# Minibinder variants against Nitrogen regulatory protein

The target is Nitrogen regulatory protein from Gammaproteobacteria.

Target sequence: MIRLEEILTPGRSEVNVPGGSKKSVLEHIARLIGREVPGLDWETVFKALVAREKLGSTGFGNGIAIPHCRLATCGEPVSAVIHLNDSVDFDAIDGAPVDLLFVLLVPEAATDKHLELLRQIASMLDSKDVRTRLRSAKTNEALYQVVLDVQNGN

Starting binder sequence: MENERKRRLRRRLVEKIREMARRQLEDEEDRREAEEAAKIIIELERRDGAVDLALDLARRLVEAFERSADGEAARRMIKEVRITYLLFRA

Structure prediction before any mutation:
Amino acid sequence: MIRLEEILTPGRSEVNVPGGSKKSVLEHIARLIGREVPGLDWETVFKALVAREKLGSTGFGNGIAIPHCRLATCGEPVSAVIHLNDSVDFDAIDGAPVDLLFVLLVPEAATDKHLELLRQIASMLDSKDVRTRLRSAKTNEALYQVVLDVQNGN
Amino acid sequence: MENERKRRLRRRLVEKIREMARRQLEDEEDRREAEEAAKIIIELERRDGAVDLALDLARRLVEAFERSADGEAARRMIKEVRITYLLFRA
């Protein structure tokens, strides 16, 4: 089991992100990851996220999206967590606009462990208490700390 | 065709899921999640061609509603449907 602290950092945790469109949010995510992770080019990340999104929305419901993709230049899983100021339409099957995004990039040759990591993230975000705590975080550091606290059973 | 019979059964099961959700789930978020699960089951069959998976999920969700009148088993199964859909496209 991969611990989220191994793939998420305070620098990839961001509150008060301006909402806009699905595409602009995915671009913001790609640029954040490109700045924070050496070796990941933002345009490559953006194209991969958009390509995955076109196969079917990653809107998970309850205002949550879990953008994810396989990426050849990705040597190990990389995550980010974003809270938007304004929710955006993400074509989620429940019709709810999205304000909270948990991003996962995995290597091209993703294993069962990588699929289990995506399930772990989805299961965590399915908790109303967790969603409330994430949405209540007022700083990037506080947002990151909620994720660690939840993983540690707090 | 065998898939046509499965589509008809899945359609009947989804109708039953929606009826049982209205009767057994009181919280509005739970009801919205049940409708999402119903839409996922339909989408798996219609767009992805995963007729057997859609039918399996529908049967298991109906069984979950039948298992507990307070909807607890159904709420757990609704979460499983939503997670299954996310993983199916991963």

All structures and binding effects described here, however reasonable they look, are computed rather than measured.

## 1. D48Y

The first candidate carries D48Y in binder helix 2, and predicted affinity rises sharply. Asp48 has no steady target contact, and Tyr48 only grazes target Leu55. Elsewhere, binder Lys79, Tyr85 and Arg89 gain contacts with target Ser123, Ile93 and Ser57, respectively, while binder Ile83 leaves target Phe60. The ring may therefore act indirectly, by changing how the binder sits. This candidate becomes the current lead.

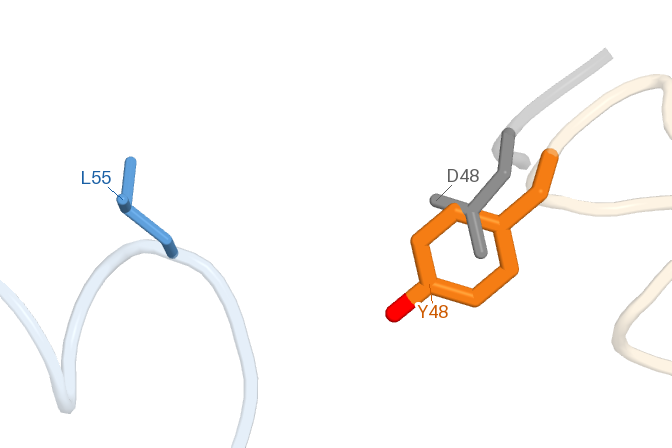
D48Y beside target Leu55, with the old side chain gray, the new one orange and the target blue. Only one of the repeated predictions is pictured each time, with dashes for its possible hydrogen bonds; a bond that most other predictions lack is treated as absent in the text.

## 2. R82K

With R82K in helix 4, predicted affinity is essentially unchanged. Like arginine, lysine rests against target Phe60 and forms a salt bridge with target Asp126. The hydrogen bond to the Phe60 backbone disappears, apparently at little cost. The current lead keeps Arg82.

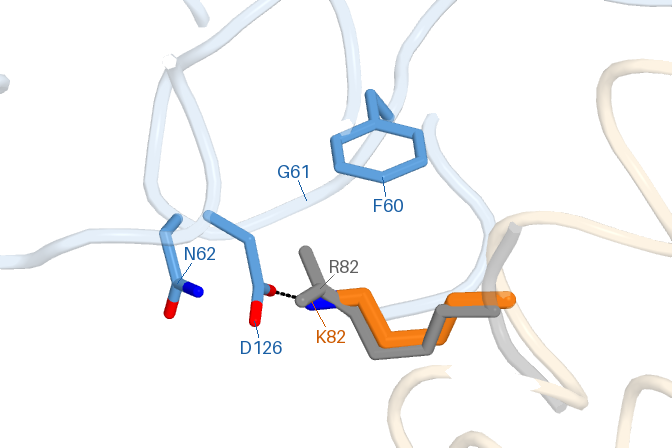
R82K with target Phe60, Gly61, Asn62 and Asp126.

## 3. R32P and K39V

Combining R32P and K39V in helix 2 makes predicted affinity fall steeply. Val39 retains the packing of Lys39 against target Ile93, and Pro32 loses only a marginal contact with target Asn62. These contacts explain little. Proline lacks a backbone amide hydrogen and may disrupt the helix, but neither substitution is tested alone, and neither is kept.

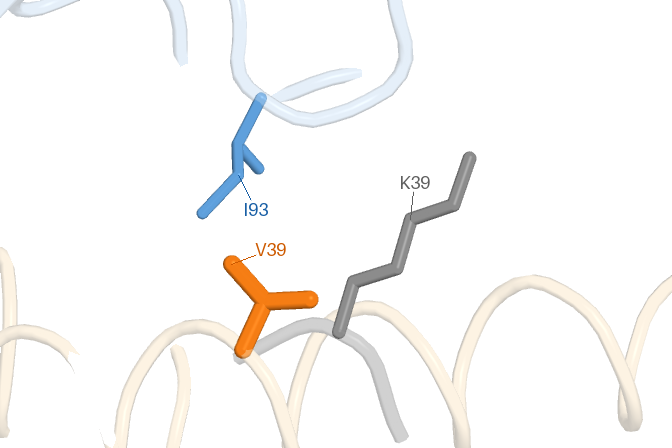
K39V next to target Ile93.

## 4. Y48I

Y48I produces a large fall in predicted affinity. Ile48 loses the tyrosine's light touch on target Leu55. Although other contacts form, two that arrived with Tyr48 vanish: binder Lys79 with target Ser123, and binder Tyr85 with target Ile93. Hydrophobic character alone seems insufficient here, and the current lead retains its aromatic ring.

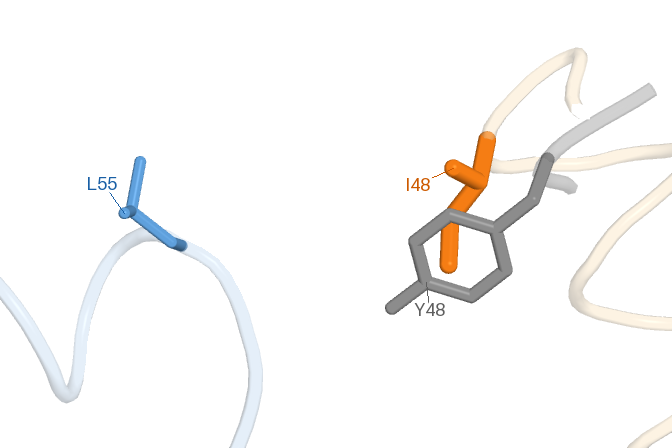
Y48I alongside target Leu55.

## 5. E33N and R82K

When E33N in helix 2 accompanies R82K, predicted affinity rises markedly. In the current lead, Glu33 scarcely reaches target Asn62, whereas the neutral amide of Asn33 hydrogen-bonds to it. Lys82 preserves the arginine's contacts with target Phe60 and Asp126, and binder Lys79 gains a hydrogen bond to target Ser123. Because R82K alone makes little difference, the gain probably comes from Asn33, alone or in concert with Lys82. Both substitutions are carried forward.

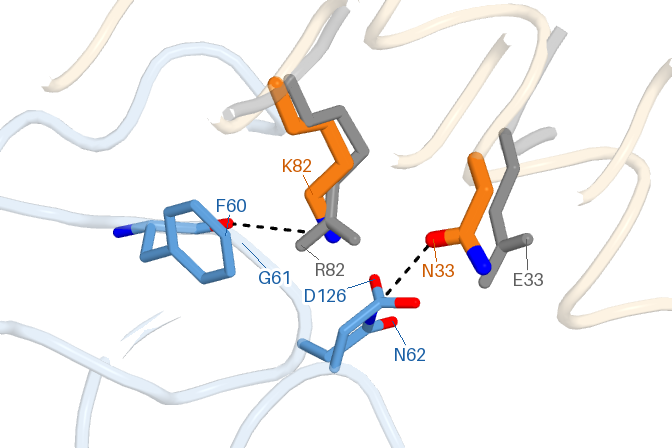
E33N and R82K with target Phe60, Gly61, Asn62 and Asp126.

## 6. D27G and K82S

This candidate pairs D27G in a binder loop with K82S, and predicted affinity falls sharply. No reliable binding arrangement emerges, so the new contacts are unknown. Asp27 has no steady target partner, but glycine could loosen the loop, while serine is probably too short to replace Lys82 against target Phe60 and Asp126. Both substitutions are discarded.

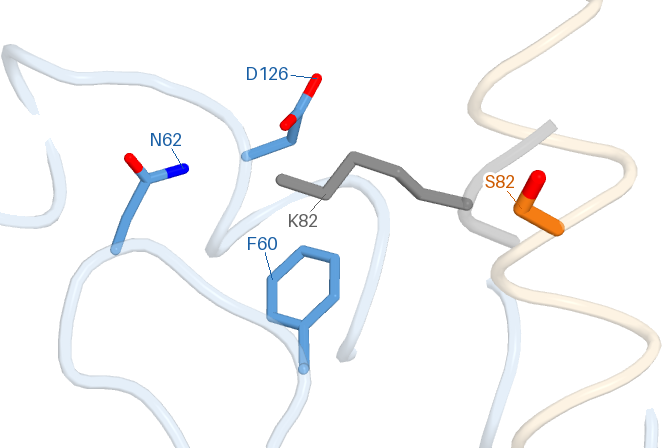
K82S shown with target Phe60, Asn62 and Asp126.

## 7. L86Y and R89T

L86Y and R89T, both in helix 4, bring a steep fall in predicted affinity. Tyr86 keeps the leucine's packing against target Phe60 and Leu118 and adds contacts that include hydrogen bonds to target His68 and the Ile66 backbone. Thr89 loses the arginine's hydrogen bond to the target Ser57 backbone. Despite its extra contacts, tyrosine may be too bulky or polar for this largely hydrophobic patch, though this candidate cannot separate the two effects. The current lead stands.

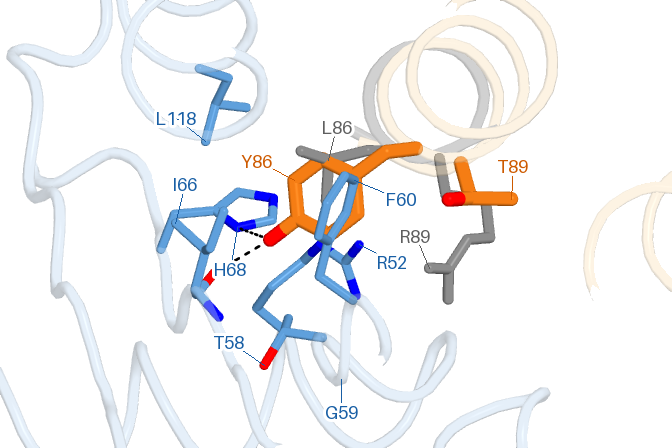
L86Y and R89T among target Arg52, Phe60, Ile66, His68 and Leu118.

## 8. E36R and K39L

With E36R and K39L in helix 2, predicted affinity stays about level. Glu36 lies near the negative charge of target Asp94, and Arg36 turns that encounter into a salt bridge, while exchanging packing against target Ile93 for Gly61. Leu39 keeps the lysine's contact with Ile93 and also reaches Asp94. The better charge pairing yields no net gain, for reasons the contacts leave unclear, and the pair is not adopted.

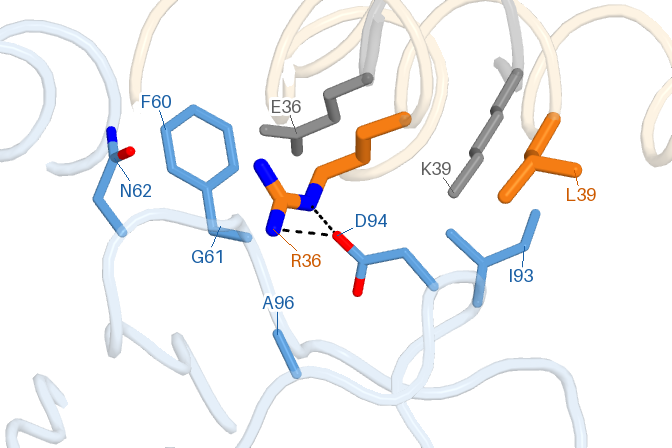
E36R and K39L near target Gly61, Ile93 and Asp94.

## 9. E29Y

After E29Y in helix 2, predicted affinity falls substantially. Glu29 lies against target Asn62 and Lys128 and forms a salt bridge with target Arg131. Tyr29 still touches Asn62 and hydrogen-bonds to Arg131, but it carries no charge. This basic patch appears to favor a carboxylate, and Glu29 stays.

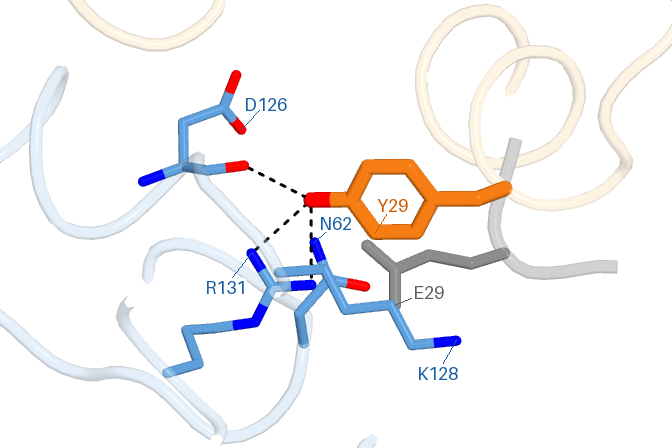
E29Y with target Asn62, Asp126, Lys128 and Arg131.

## 10. E29K and L87F

Together, E29K and the helix 4 substitution L87F cause a large fall in predicted affinity. The binder cannot be placed with confidence, so any explanation is tentative. Lys29 would face the like charges of target Lys128 and Arg131, and Phe87 might crowd the spot where leucine meets target Leu118 and Arg119. Either could contribute, and neither is retained.

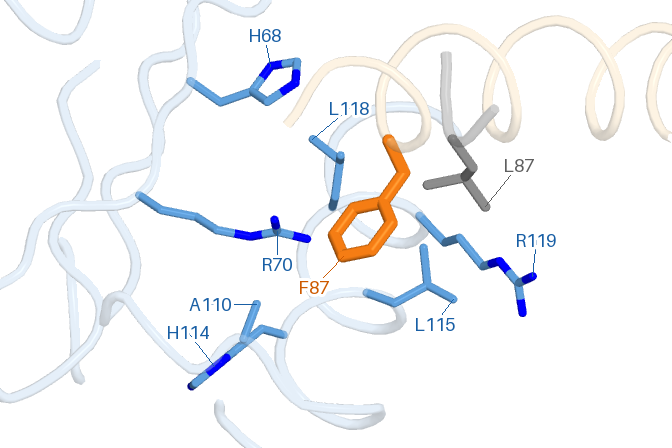
L87F among target His114, Leu115, Leu118 and Arg119.

## 11. E29Y and E36Y

Pairing E29Y with E36Y, this candidate falls far below the current lead in predicted affinity. Tyr36 keeps the glutamate's packing and adds hydrogen bonds to the backbone of target Gly59, Phe60 and Gly61. Tyr29 again forfeits the salt bridge to target Arg131. Since E29Y is costly alone, the result shows only that Tyr36 does not rescue it. Both are set aside.

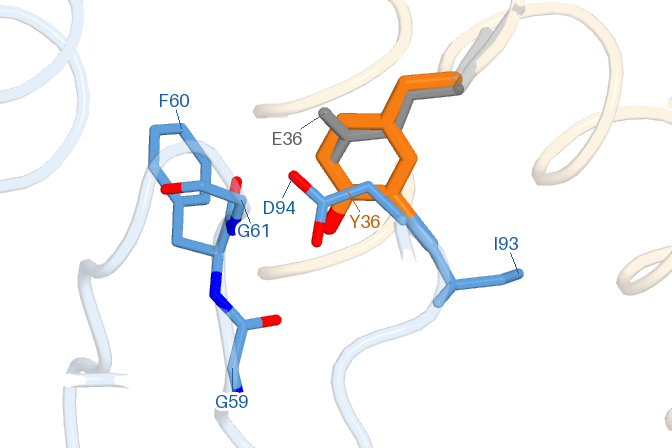
E36Y with target Gly59, Phe60, Gly61, Ile93 and Asp94.

## 12. R89T

On its own, R89T leaves predicted affinity much the same. Thr89 gives up the hydrogen bond to the target Ser57 backbone, but it removes a positive charge near target Arg52 and gains a hydrogen bond to that residue. These effects may cancel. The result points to Tyr86 as the likely liability in candidate 7. The current lead keeps Arg89.

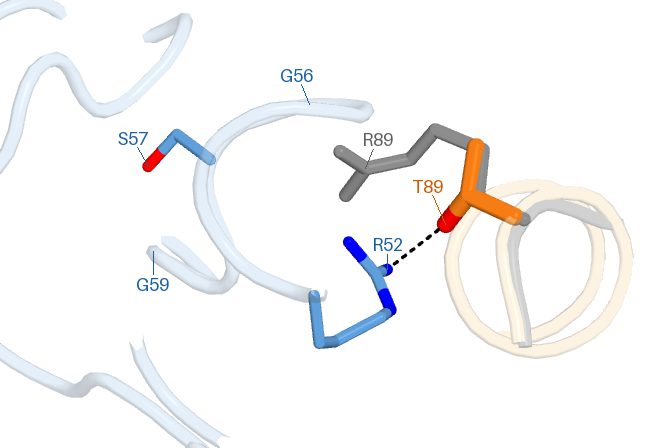
R89T beside target Arg52, Gly56, Ser57 and Gly59.

## 13. I40Q

I40Q in helix 2 has no appreciable effect on predicted affinity. Both side chains lean on target Ile93, which suggests that glutamine's methylene groups can stand in for the fully nonpolar isoleucine. The substitution is not carried forward.

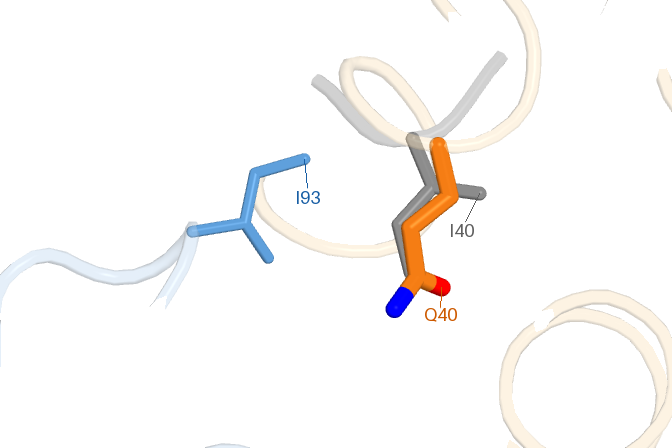
I40Q next to target Ile93.

## 14. Y48G

With Y48G, predicted affinity falls. Tyr48 brushes target Leu55 and Gly56 in the current lead, whereas glycine makes no lasting contact and generally stabilizes helices poorly. Aspartate, isoleucine and glycine all trail tyrosine here, consistent with a role for the ring that its faint contacts do not fully explain. Tyr48 remains.

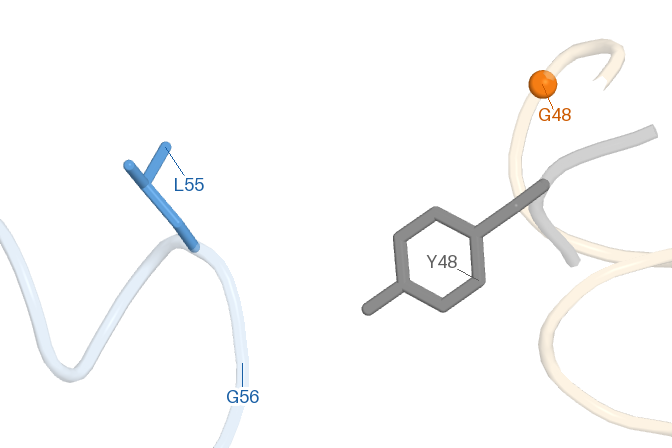
Y48G alongside target Leu55 and Gly56.

## 15. E36H

With E36H, predicted affinity rises. His36 sits against target Ile93 and Asp94 as glutamate does, but it places no negative charge beside Asp94. Relief of that repulsion is a plausible cause. Arginine and tyrosine also remove the negative charge, but each appears with a second substitution that may mask a benefit. His36 joins the current lead.

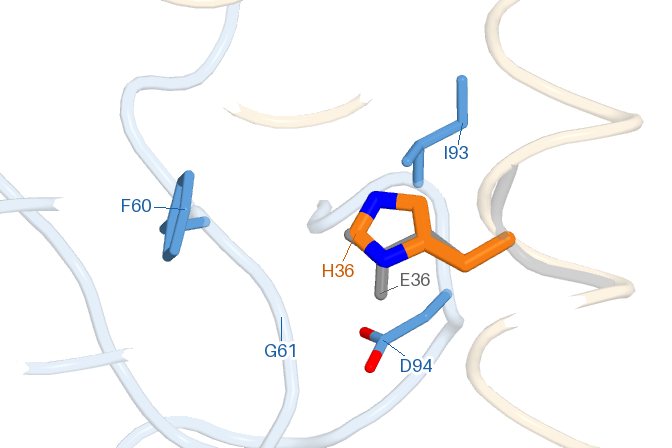
E36H with target Phe60, Gly61, Ile93 and Asp94.

## 16. K82M and L86W

Introducing K82M with L86W makes predicted affinity fall sharply. Met82 still contacts target Phe60 but cannot form the lysine's salt bridge with target Asp126. Trp86 also stays on Phe60, trading the leucine's contact with target Leu118 for Ile66 and His68. Lost charge, added bulk or both may be responsible, and the current lead is unchanged.

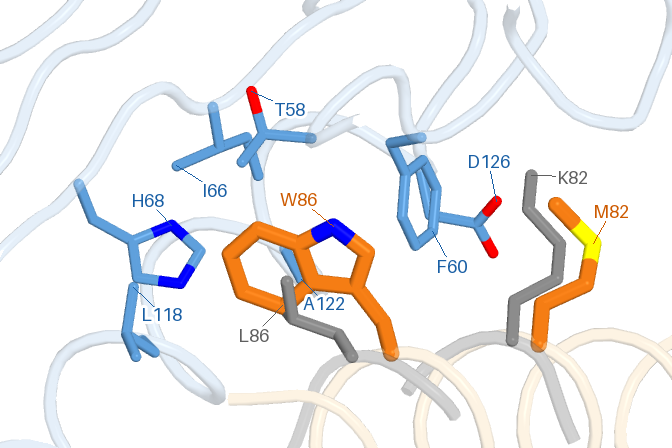
K82M and L86W among target Phe60, Ile66, His68, Leu118 and Asp126.

## 17. K82L

K82L alone leads to a steep fall in predicted affinity. Leucine maintains packing against target Phe60 but loses the salt bridge to target Asp126, and several contacts shift elsewhere. Arginine and lysine perform alike here, while every candidate with an uncharged residue fares much worse, so the positive charge probably matters. Lys82 is retained.

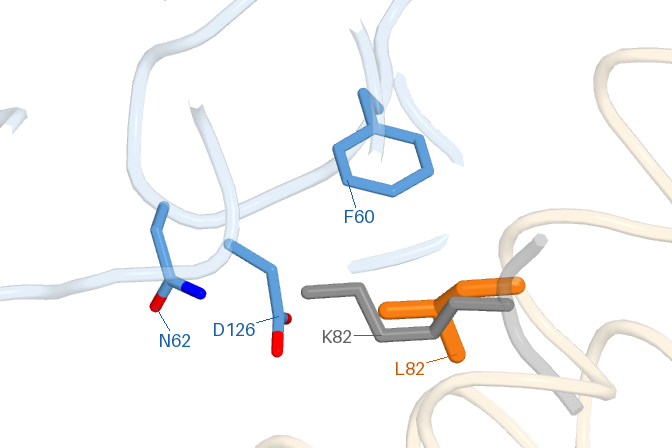
K82L with target Phe60, Asn62 and Asp126.

## Final design and target preferences

Candidate 15 is the best overall. It carries E33N, E36H, D48Y and R82K, its modelled interface is confident, and its predicted affinity is far above that of the starting binder.

Final binder sequence: MENERKRRLRRRLVEKIREMARRQLEDEEDRRNAEHAAKIIIELERRYGAVDLALDLARRLVEAFERSADGEAARRMIKEVKITYLLFRA

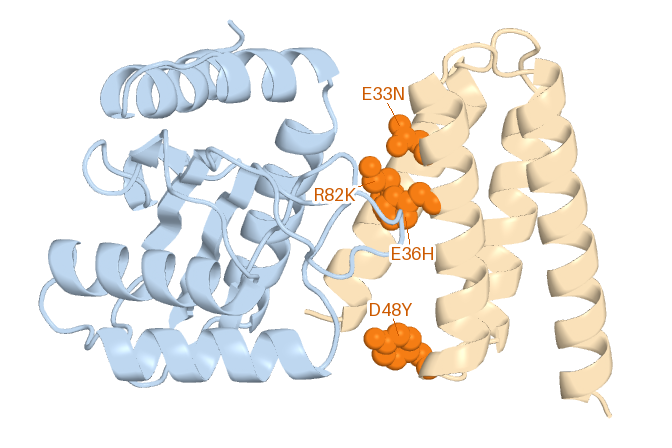
The final complex, with the target pale blue, the binder pale orange and side chains that differ from the start as orange spheres.

The predictions favor an interface carried by binder helices 2 and 4, with complementary charges at two positions: glutamate at 29 for target Arg131, and lysine or arginine at 82 to lie across target Phe60 and pair with Asp126. They also favor tyrosine at 48 near target Leu55, histidine over glutamate at 36 beside target Asp94, and probably asparagine at 33 to hydrogen-bond with target Asn62. Binder Ile83, Leu86 and Leu87 supply medium-sized aliphatic side chains against the target helix bearing Leu118, Arg119 and Ser123. Binder positions 40 and 89 are more permissive, accepting glutamine and threonine, respectively.

The clearest changes to avoid are removing the charge at binder position 29 or 82 and losing the ring at 48. Aromatic residues at 86 or 87 and proline within helix 2 also look unfavorable, although that evidence comes from paired substitutions. Extra contacts alone do not ensure higher predicted affinity.